# Nanobody trials against the chloroplast initiation factor IF-1

The most distinctive feature of this site is a tryptophan near the target's N terminus, a broad aromatic surface that a binder can cover. The target is translation initiation factor IF-1, chloroplastic, from Mesangiospermae, a small protein that helps start protein synthesis. Wherever this page speaks of binding, it reports a computed prediction; the structures are modelled too, and nothing was measured.

Target sequence: MKEQKWVHEGLITESLPNGMFRVRLDNEDLILGYISGRIRRSFIRILPGDRVKIEVSRYDSTRGRIIYRLRNKDSND

Starting nanobody: EVQLVESGGGLVQPGGSLRLSCTASGMDVSGYRMGWYRQAPGNQRELAATISSGGSTNYADSVKGRFTISRDKNTVYLQMNSLKPEDTAVYYCHLAQVGRGATIEEYWGQGTQVTVSS

A model of the two together, with the target as the first chain:
């Protein structure tokens, strides 16, 4: 069954224990993030200050799966 | 002591409207995401709508365009229009924020029944 998921952009504000991250979404919410298997297999290191895309499921809006680390997104700002 | 008090549920015919409310007492709600989950018999509890501490809203596809979430101080509201039988469920108020050390501080209401039937 396909689940509805919401994709947000946000800022990693803190690395937390057990591979978790504090993420401030662009809508000002704070959520807990964990890295996706794709991110892990790509050897991408997620650090405070990085901007990310994060998936949030309809079953738990307090946690999300980090699916992309964004780069050079501010080049046109 | 923290308490969430829900109200506004009931029996309504298809196409009808209900407005749910949930008032939080004994806590500072600033910084909390507020929302409504629902659980129909035999199903997992699922998110229907959320409103961020900054006022941004998100909705499940199944209710988008029919439900409107809002907040005012310690109270969160869910305006439910154009109700359908599949909206029948127990609706739970939920408040959550990220605490220290990768913790979630969250509170759940007791649930209020919404029944949409002829």
């Amino acid at each position: 069954m396909k689940e509805q998921k919401w994709v947000h952009e946000g800022l990693i504000t803190e690395s937390l224990p057990n591979g978790m991250f504090r993420v401030r979404l662009d809508n000002e919410d704070l959520i807990l993030g964990y890295i996706s298997g794709r991110i892990r297999r790509s050897f991408i290191r997620i650090l405070p200050g990085d901007r990310v895309k994060i998936e949030v499921s309809r079953y738990d809006s307090t946690r999300g799966r980090i699916i992309y680390r964004l780069r050079n997104k501010d080049s046109n700002d | 002591e923290v308490q969430l008090v829900e109200s506004g549920g009931g029996l309504v015919q298809p196409g009808g409207s209900l407005r749910l409310s949930c008032t939080a007492s004994g806590m500072d709600v600033s910084g909390y995401r507020m929302g409504w989950y629902r659980q129909a018999p035999g199903n997992q509890r699922e998110l229907a709508a959320t409103i961020s501490s900054g006022g941004s809203t998100n909705y499940a596809d199944s209710v988008k365009g029919r439900f409107t979430i809002s907040r005012d101080k310690n109270t969160v509201y869910l305006q439910m229009n154009s109700l359908k039988p599949e909206d029948t469920a127990v609706y739970y108020c939920h408040l959550a924020q990220v605490g220290r050390g990768a913790t979630i501080e969250e509170y759940w209401g007791q649930g209020t029944q919404v029944t949409v039937s002829s």

Residues are numbered sequentially along each chain. The tryptophan is W6 of the target. In the starting model, binder residues L47 (framework) and N58 (CDR2) packed against it. Nearby, binder R33 (CDR1) formed a salt bridge with target D29, and framework E46 formed one with target R58. In CDR3, V98 lay on the target's greasy L30, I31 and L32, while I104 covered L32 and T62. Each trial below is compared with the parent sequence, meaning the best design up to that point.

## Trial 1: S52→G, Y59→K and I104→P

This triple substitution scored below the parent sequence, which was kept. In the parent, Y59 (CDR2) made a backbone hydrogen bond to target Q4, I104 packed on L32 and T62, and S52 lightly touched N27 and D29. The variant could not be placed reliably, so its own contacts are unknown. Proline restricts the backbone and may have disturbed CDR3, but the three changes cannot be separated.

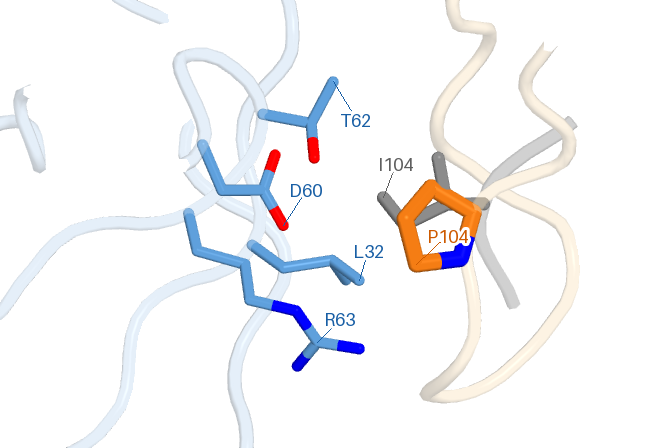
The I104→P substitution, with the old side chain in gray, the new one in orange and target residues L32, D60, T62 and R63 in blue. In every panel, a dashed line is a polar contact in that particular model; some don't hold up in repeat predictions, and the text doesn't count them.

## Trial 2: N58→F and V98→K

Predicted binding was weaker with this pair, and the parent sequence stayed. N58 had packed on target W6, and V98 on target L30, I31 and L32. The model gave no dependable position for the variant. A likely contributor is lysine's charge, which suits that hydrophobic strand poorly; the share due to phenylalanine is unknown.

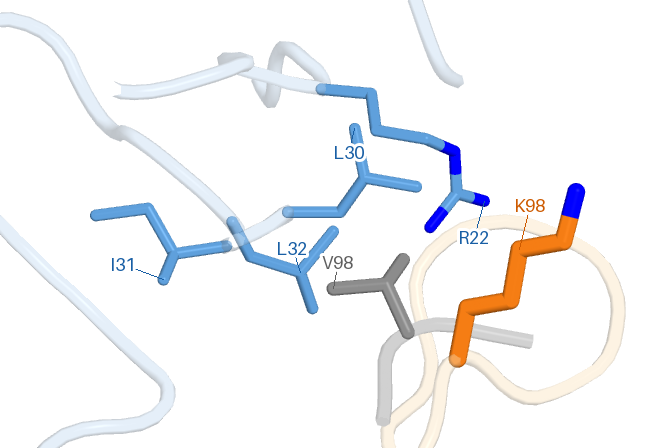
The V98→K substitution near target residues R22, L30, I31 and L32.

## Trial 3: R33→N, A96→T and G99→D

The variant was expected to be a weaker binder, and it was not carried forward. R33 had paired with target D29 and hydrogen-bonded to the backbone of S61; G99 (CDR3) had made a backbone hydrogen bond to target R22; A96 only grazed T62. Asparagine carries no charge, so it could not replace the salt bridge, which may have contributed. The new pose was too uncertain to show more.

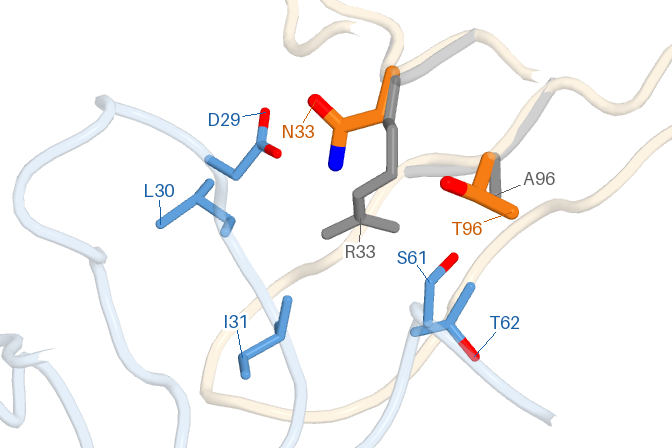
R33→N and A96→T, laid onto the earlier design's pose, with target residues D29, L30, I31, S61 and T62.

## Trial 4: S53→T

This single substitution scored level with the parent sequence, which remained in place. S53 (CDR2) had made a backbone hydrogen bond to target D29, and T53 showed no lasting contact with the target. Elsewhere, binder A102 gained packing on target M20. The two side chains are similar, small and polar, which may be why so little changed.

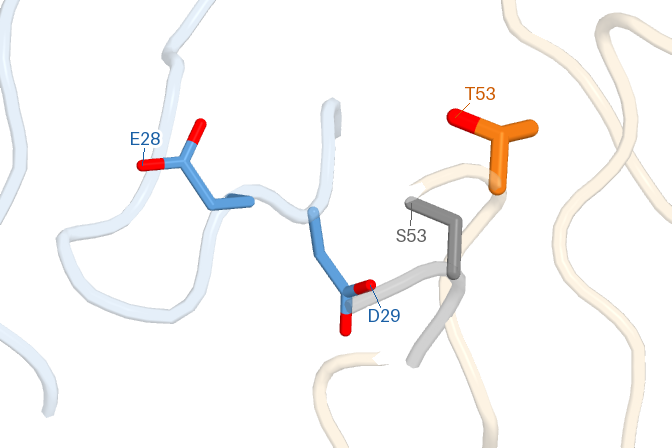
The S53→T substitution beside target residues E28 and D29.

## Trial 5: S52→D and H94→N

Predicted binding was weaker, so the parent sequence was retained. S52 had sat lightly against target N27 and D29, and H94 (CDR3) against T62. The variant's arrangement was unclear. An aspartate at 52 would bring negative charge towards the target's acidic D29, and repulsion is a plausible part of the loss.

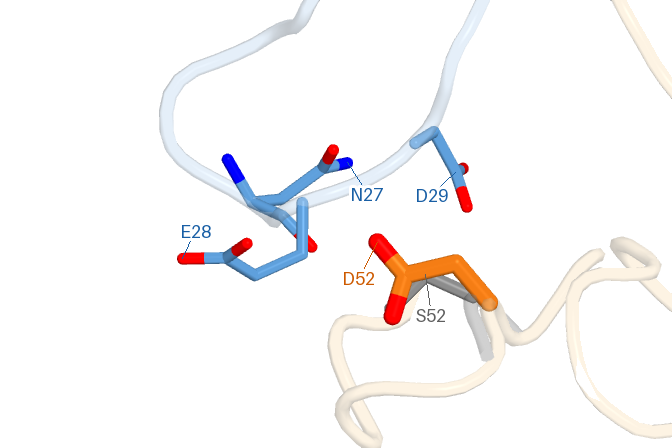
The S52→D substitution, laid onto the earlier design's pose, with target residues N27, E28 and D29.

## Trial 6: T50→S, S56→H and N58→E

Together these CDR2 substitutions scored above the parent sequence and became the new parent. E58 kept the packing on target W6 and added a hydrogen bond to it. H56 packed on target N27, which S56 had only brushed, while S50 lost T50's faint touches on W6 and S61. R33 also lost its hydrogen bond to the backbone of S61. The larger side chains at 56 and 58 probably helped by reaching more of the target, though the trial does not separate them.

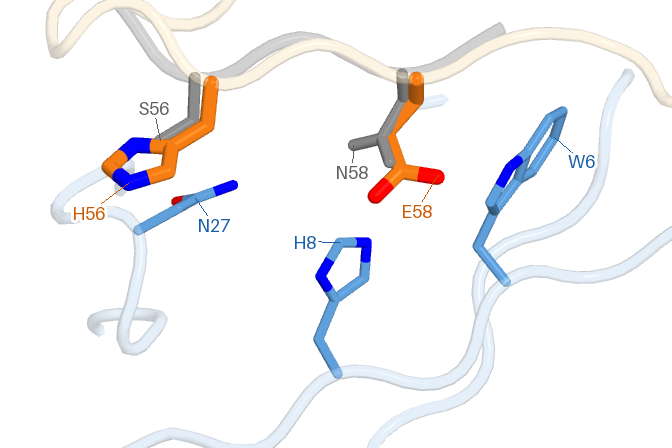
N58→E and S56→H beside target residues W6, H8 and N27.

## Trial 7: G31→K, M34→A and G99→L

This variant was expected to be a stronger binder and replaced the parent sequence. Neither 31 nor 34, both in CDR1, touched the target steadily before or after. L99 preserved the backbone hydrogen bond to target R22. R33 gained packing and hydrogen bonds at S61, while E58 lost its bond to W6 and D61 its side-chain bond to Q4. The contacts do not show which substitution brought the gain.

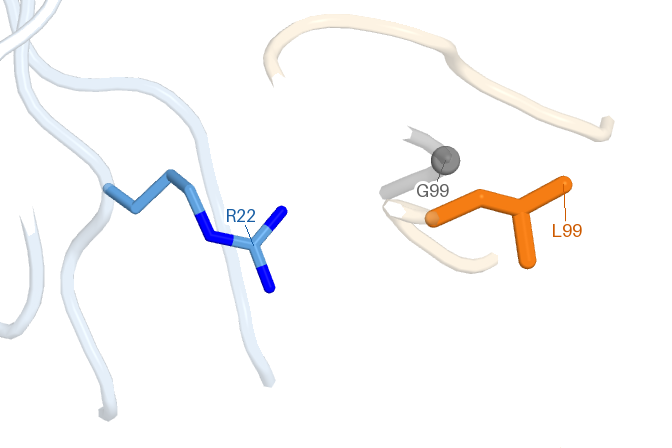
The G99→L substitution beside target residue R22.

## Trial 8: S53→D, R100→F and G101→Q

The outcome was a large drop: the variant scored far below the parent sequence, which stayed. S53 had hydrogen-bonded to target D29 through both backbone and side chain, G101 (CDR3) had made a backbone hydrogen bond to target R22, and R100 had touched R22 slightly. No trustworthy pose emerged. Aspartate at 53 would face acidic E28 and D29, so charge repulsion may have contributed.

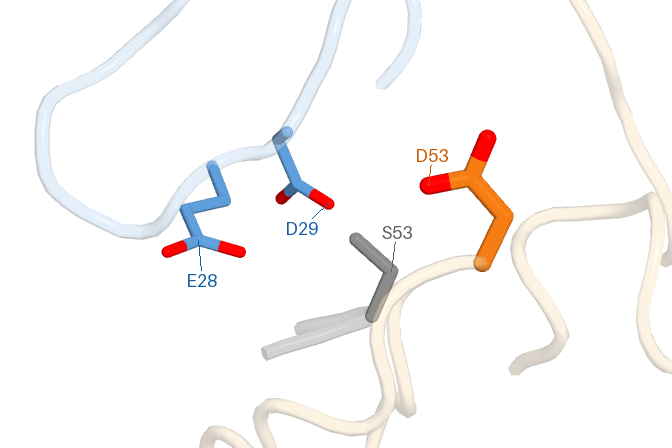
The S53→D substitution beside target residues E28 and D29.

## Trial 9: E58→D, L99→D and I104→K

Predicted binding was far weaker, and the parent sequence was kept. E58 had packed on target W6 and hydrogen-bonded to H8, L99 had held R22 through its backbone, and I104 had covered L32 and T62. The variant's contacts could not be read. Replacing isoleucine with charged lysine probably cost hydrophobic contact at L32, but the other two changes may matter as much.

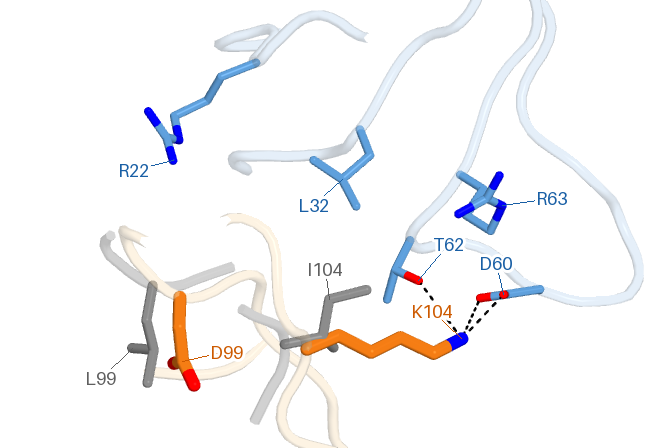
I104→K and L99→D, with target residues R22, L32, D60, T62 and R63.

## Trial 10: R33→K, S52→L and G101→F

These substitutions scored below the parent sequence and were dropped. K33 kept the salt bridge with target D29 and the hydrogen bonds to S61, losing only its packing on S61. L52 still packed on N27 but lost the hydrogen bond to that residue's backbone, since a leucine side chain cannot form one. F101 lost the backbone bond to R22. S53's bonds to D29 and E58's bond to H8 also disappeared. This wider loss of polar contacts probably explains the result.

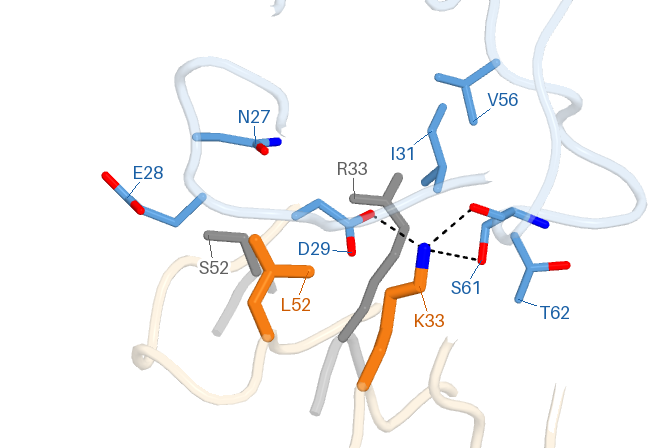
R33→K and S52→L among target residues N27, E28, D29, I31, V56, S61 and T62.

## Trial 11: R33→I and S53→T

The pair scored above the parent sequence and was carried forward. I33 still packed on target D29 but gave up the salt bridge and every contact with S61. T53 kept both hydrogen bonds to D29 and added one from its side chain to the backbone of E28. Binder E106 also no longer sat close to target D60, easing a clash of like charges. These gains may have outweighed the lost salt bridge, but the contacts do not settle the matter.

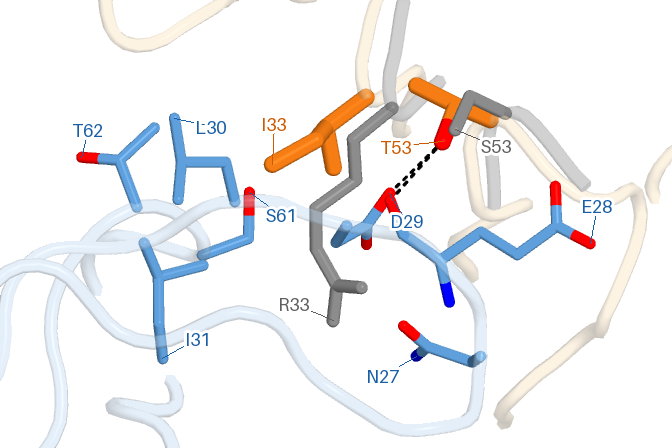
R33→I and S53→T among target residues N27, E28, D29, L30, I31, S61 and T62.

## Trial 12: S52→V and T53→D

The pair was expected to be a far weaker binder, leaving the parent sequence unchanged. S52 had packed on target N27 and bonded to its backbone, and T53 had bonded to E28 and D29. The model did not settle on a pose. Valine's side chain cannot hydrogen-bond, and aspartate adds negative charge beside two acidic residues; either could have contributed.

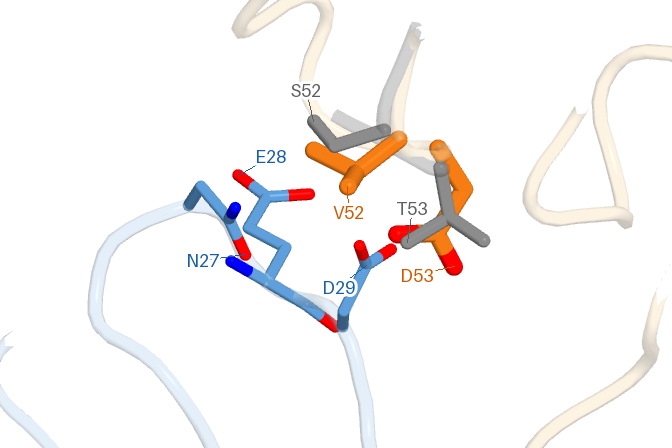
T53→D and S52→V, laid onto the earlier design's pose, with target residues N27, E28 and D29.

## Trial 13: S50→T

Predicted binding was stronger, and this single substitution entered the parent sequence. It restored the threonine of the starting design. S50 had made no steady contact, whereas T50 packed on target W6. Threonine's extra methyl group probably supplied that contact, and here no other change shares the credit.

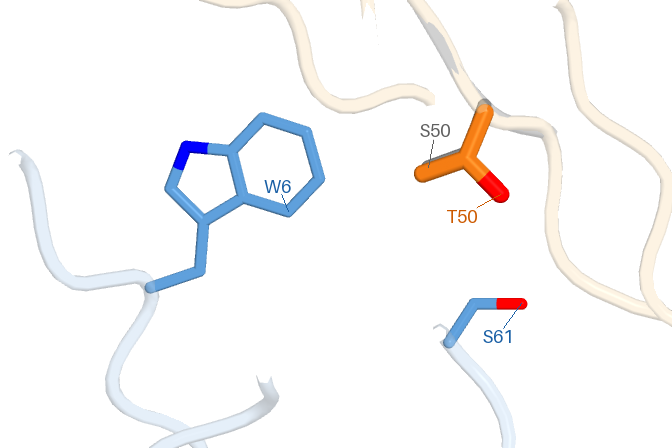
The S50→T substitution beside target residues W6 and S61.

## Trial 14: T53→L, G54→R and V98→A

The variant scored far below the parent sequence and was rejected. T53 had bonded to target E28 and D29, G54 (CDR2) had paired backbone to backbone with N27, and V98 had packed on L30, I31 and L32. The new pose was not reliable. Leucine cannot replace threonine's side-chain hydrogen bonds, and alanine offers less hydrophobic surface than valine, so both may have hurt.

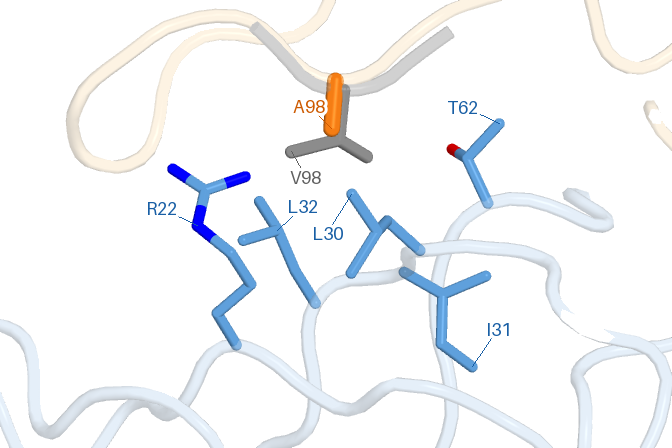
The V98→A substitution beside target residues R22, L30, I31, L32 and T62.

## Trial 15: H56→S

Predicted binding was essentially unchanged, and the parent sequence stayed. H56 had packed on target N27, while the smaller S56 only skimmed it. That contact therefore seems to contribute little in this background.

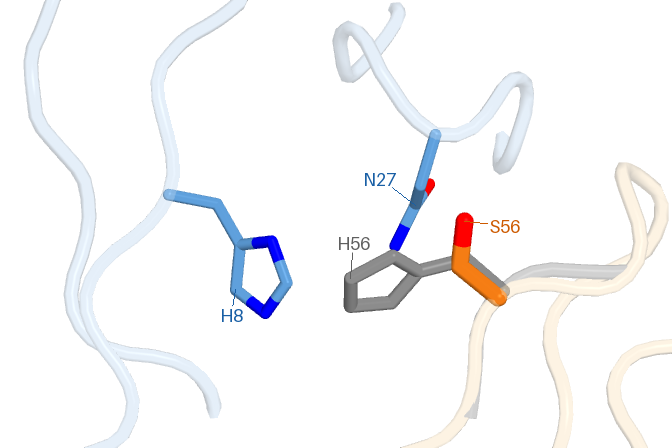
The H56→S substitution beside target residues H8 and N27.

## Trial 16: T53→R, H56→Q and G101→E

This combination was expected to be a weaker binder and was not adopted. R53 packed on target E28 and kept the bond to its backbone, but lost the side-chain bond to D29. Q56 still packed on N27. E101 lost the backbone bond to R22 and came near acidic E14, where like charges may have been unfavorable. L99 lost its bond to R22 too, despite small packing gains by I33 on S61 and V98 on T62.

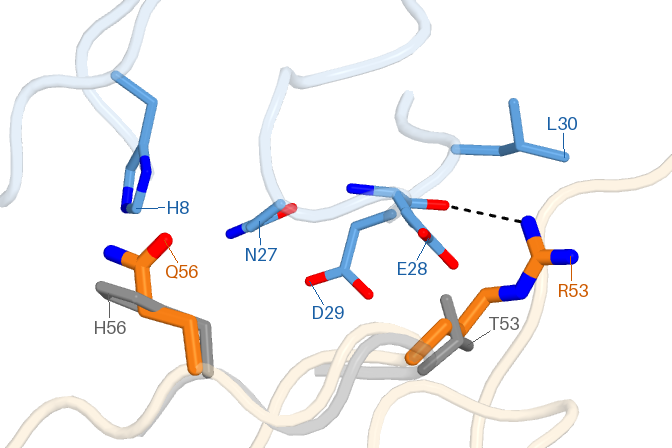
T53→R and H56→Q among target residues H8, N27, E28, D29 and L30.

## Trial 17: G54→S, Y59→V and L99→Q

Predicted binding was far weaker, and the parent sequence was retained. S54 replaced the backbone pairing with target N27 by a side-chain bond to N27's backbone, and packed on E28. V59 lost the backbone bond to Q4, and Q99 kept the one to R22. S52 and T53 lost their side-chain bonds to the backbones of N27 and E28, and E46 no longer packed on Y59. The broad loss of hydrogen bonds probably mattered, whichever substitution began it.

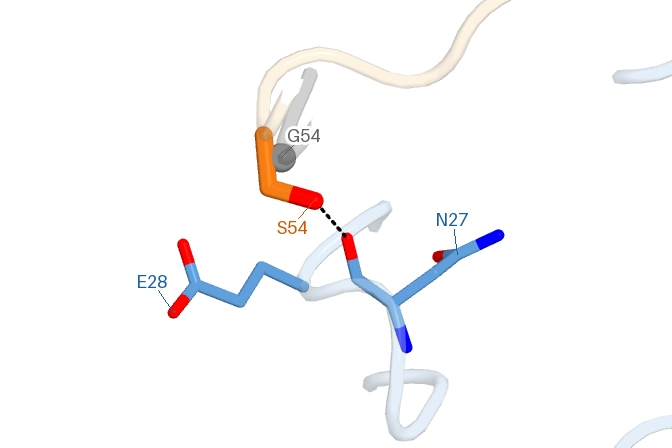
The G54→S substitution beside target residues N27 and E28.

## The final design

The best design overall was the parent sequence left by trial 13. It scored far above the starting nanobody and differed from it by G31→K, R33→I, M34→A, S53→T, S56→H, N58→E and G99→L.

Final nanobody: EVQLVESGGGLVQPGGSLRLSCTASGMDVSKYIAGWYRQAPGNQRELAATISTGGHTEYADSVKGRFTISRDKNTVYLQMNSLKPEDTAVYYCHLAQVLRGATIEEYWGQGTQVTVSS

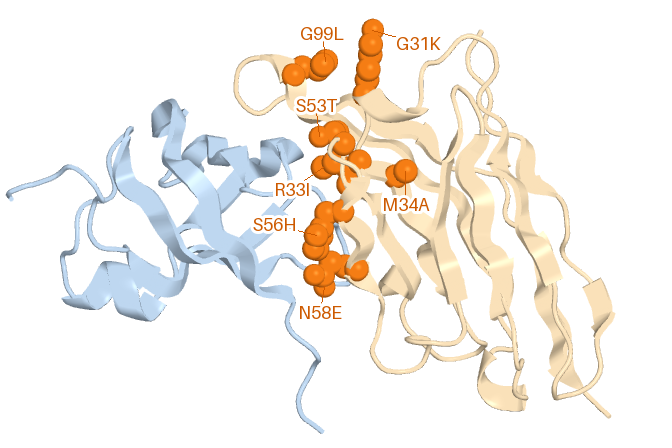
The whole final complex, with the target in pale blue, the binder in pale orange and the side chains that differ from the start as orange spheres.

## What this target wants from a binder

The predictions favor covering target W6 with L47, T50 and E58. Threonine at 50 has the clearest support, because it was tested alone. Glutamate at 58 arrived in a winning group, while phenylalanine and aspartate appeared only in losing ones.

Along target N27, E28 and D29, they favor small, polar residues that can hydrogen-bond: serine at 52 and threonine at 53, next to glycine at 54. Aspartate at 52 or 53 is best avoided, since it lost in every combination tried and the target is acidic here. At 33, isoleucine won alongside T53, so a salt bridge to D29 does not appear essential. Histidine at 56 looks optional.

Against target L30, I31 and L32, the predictions favor hydrophobic side chains: valine at 98 and isoleucine at 104. Lysine at either position, alanine at 98 and proline at 104 all fell in losing groups. Glycine at 101 and leucine at 99 accompany backbone bonds to R22, and Y59 one to Q4; every replacement tried at 59 or 101 lost, though always with other changes. Most of these lessons rest on combined substitutions, so they are best treated as leads to test one at a time.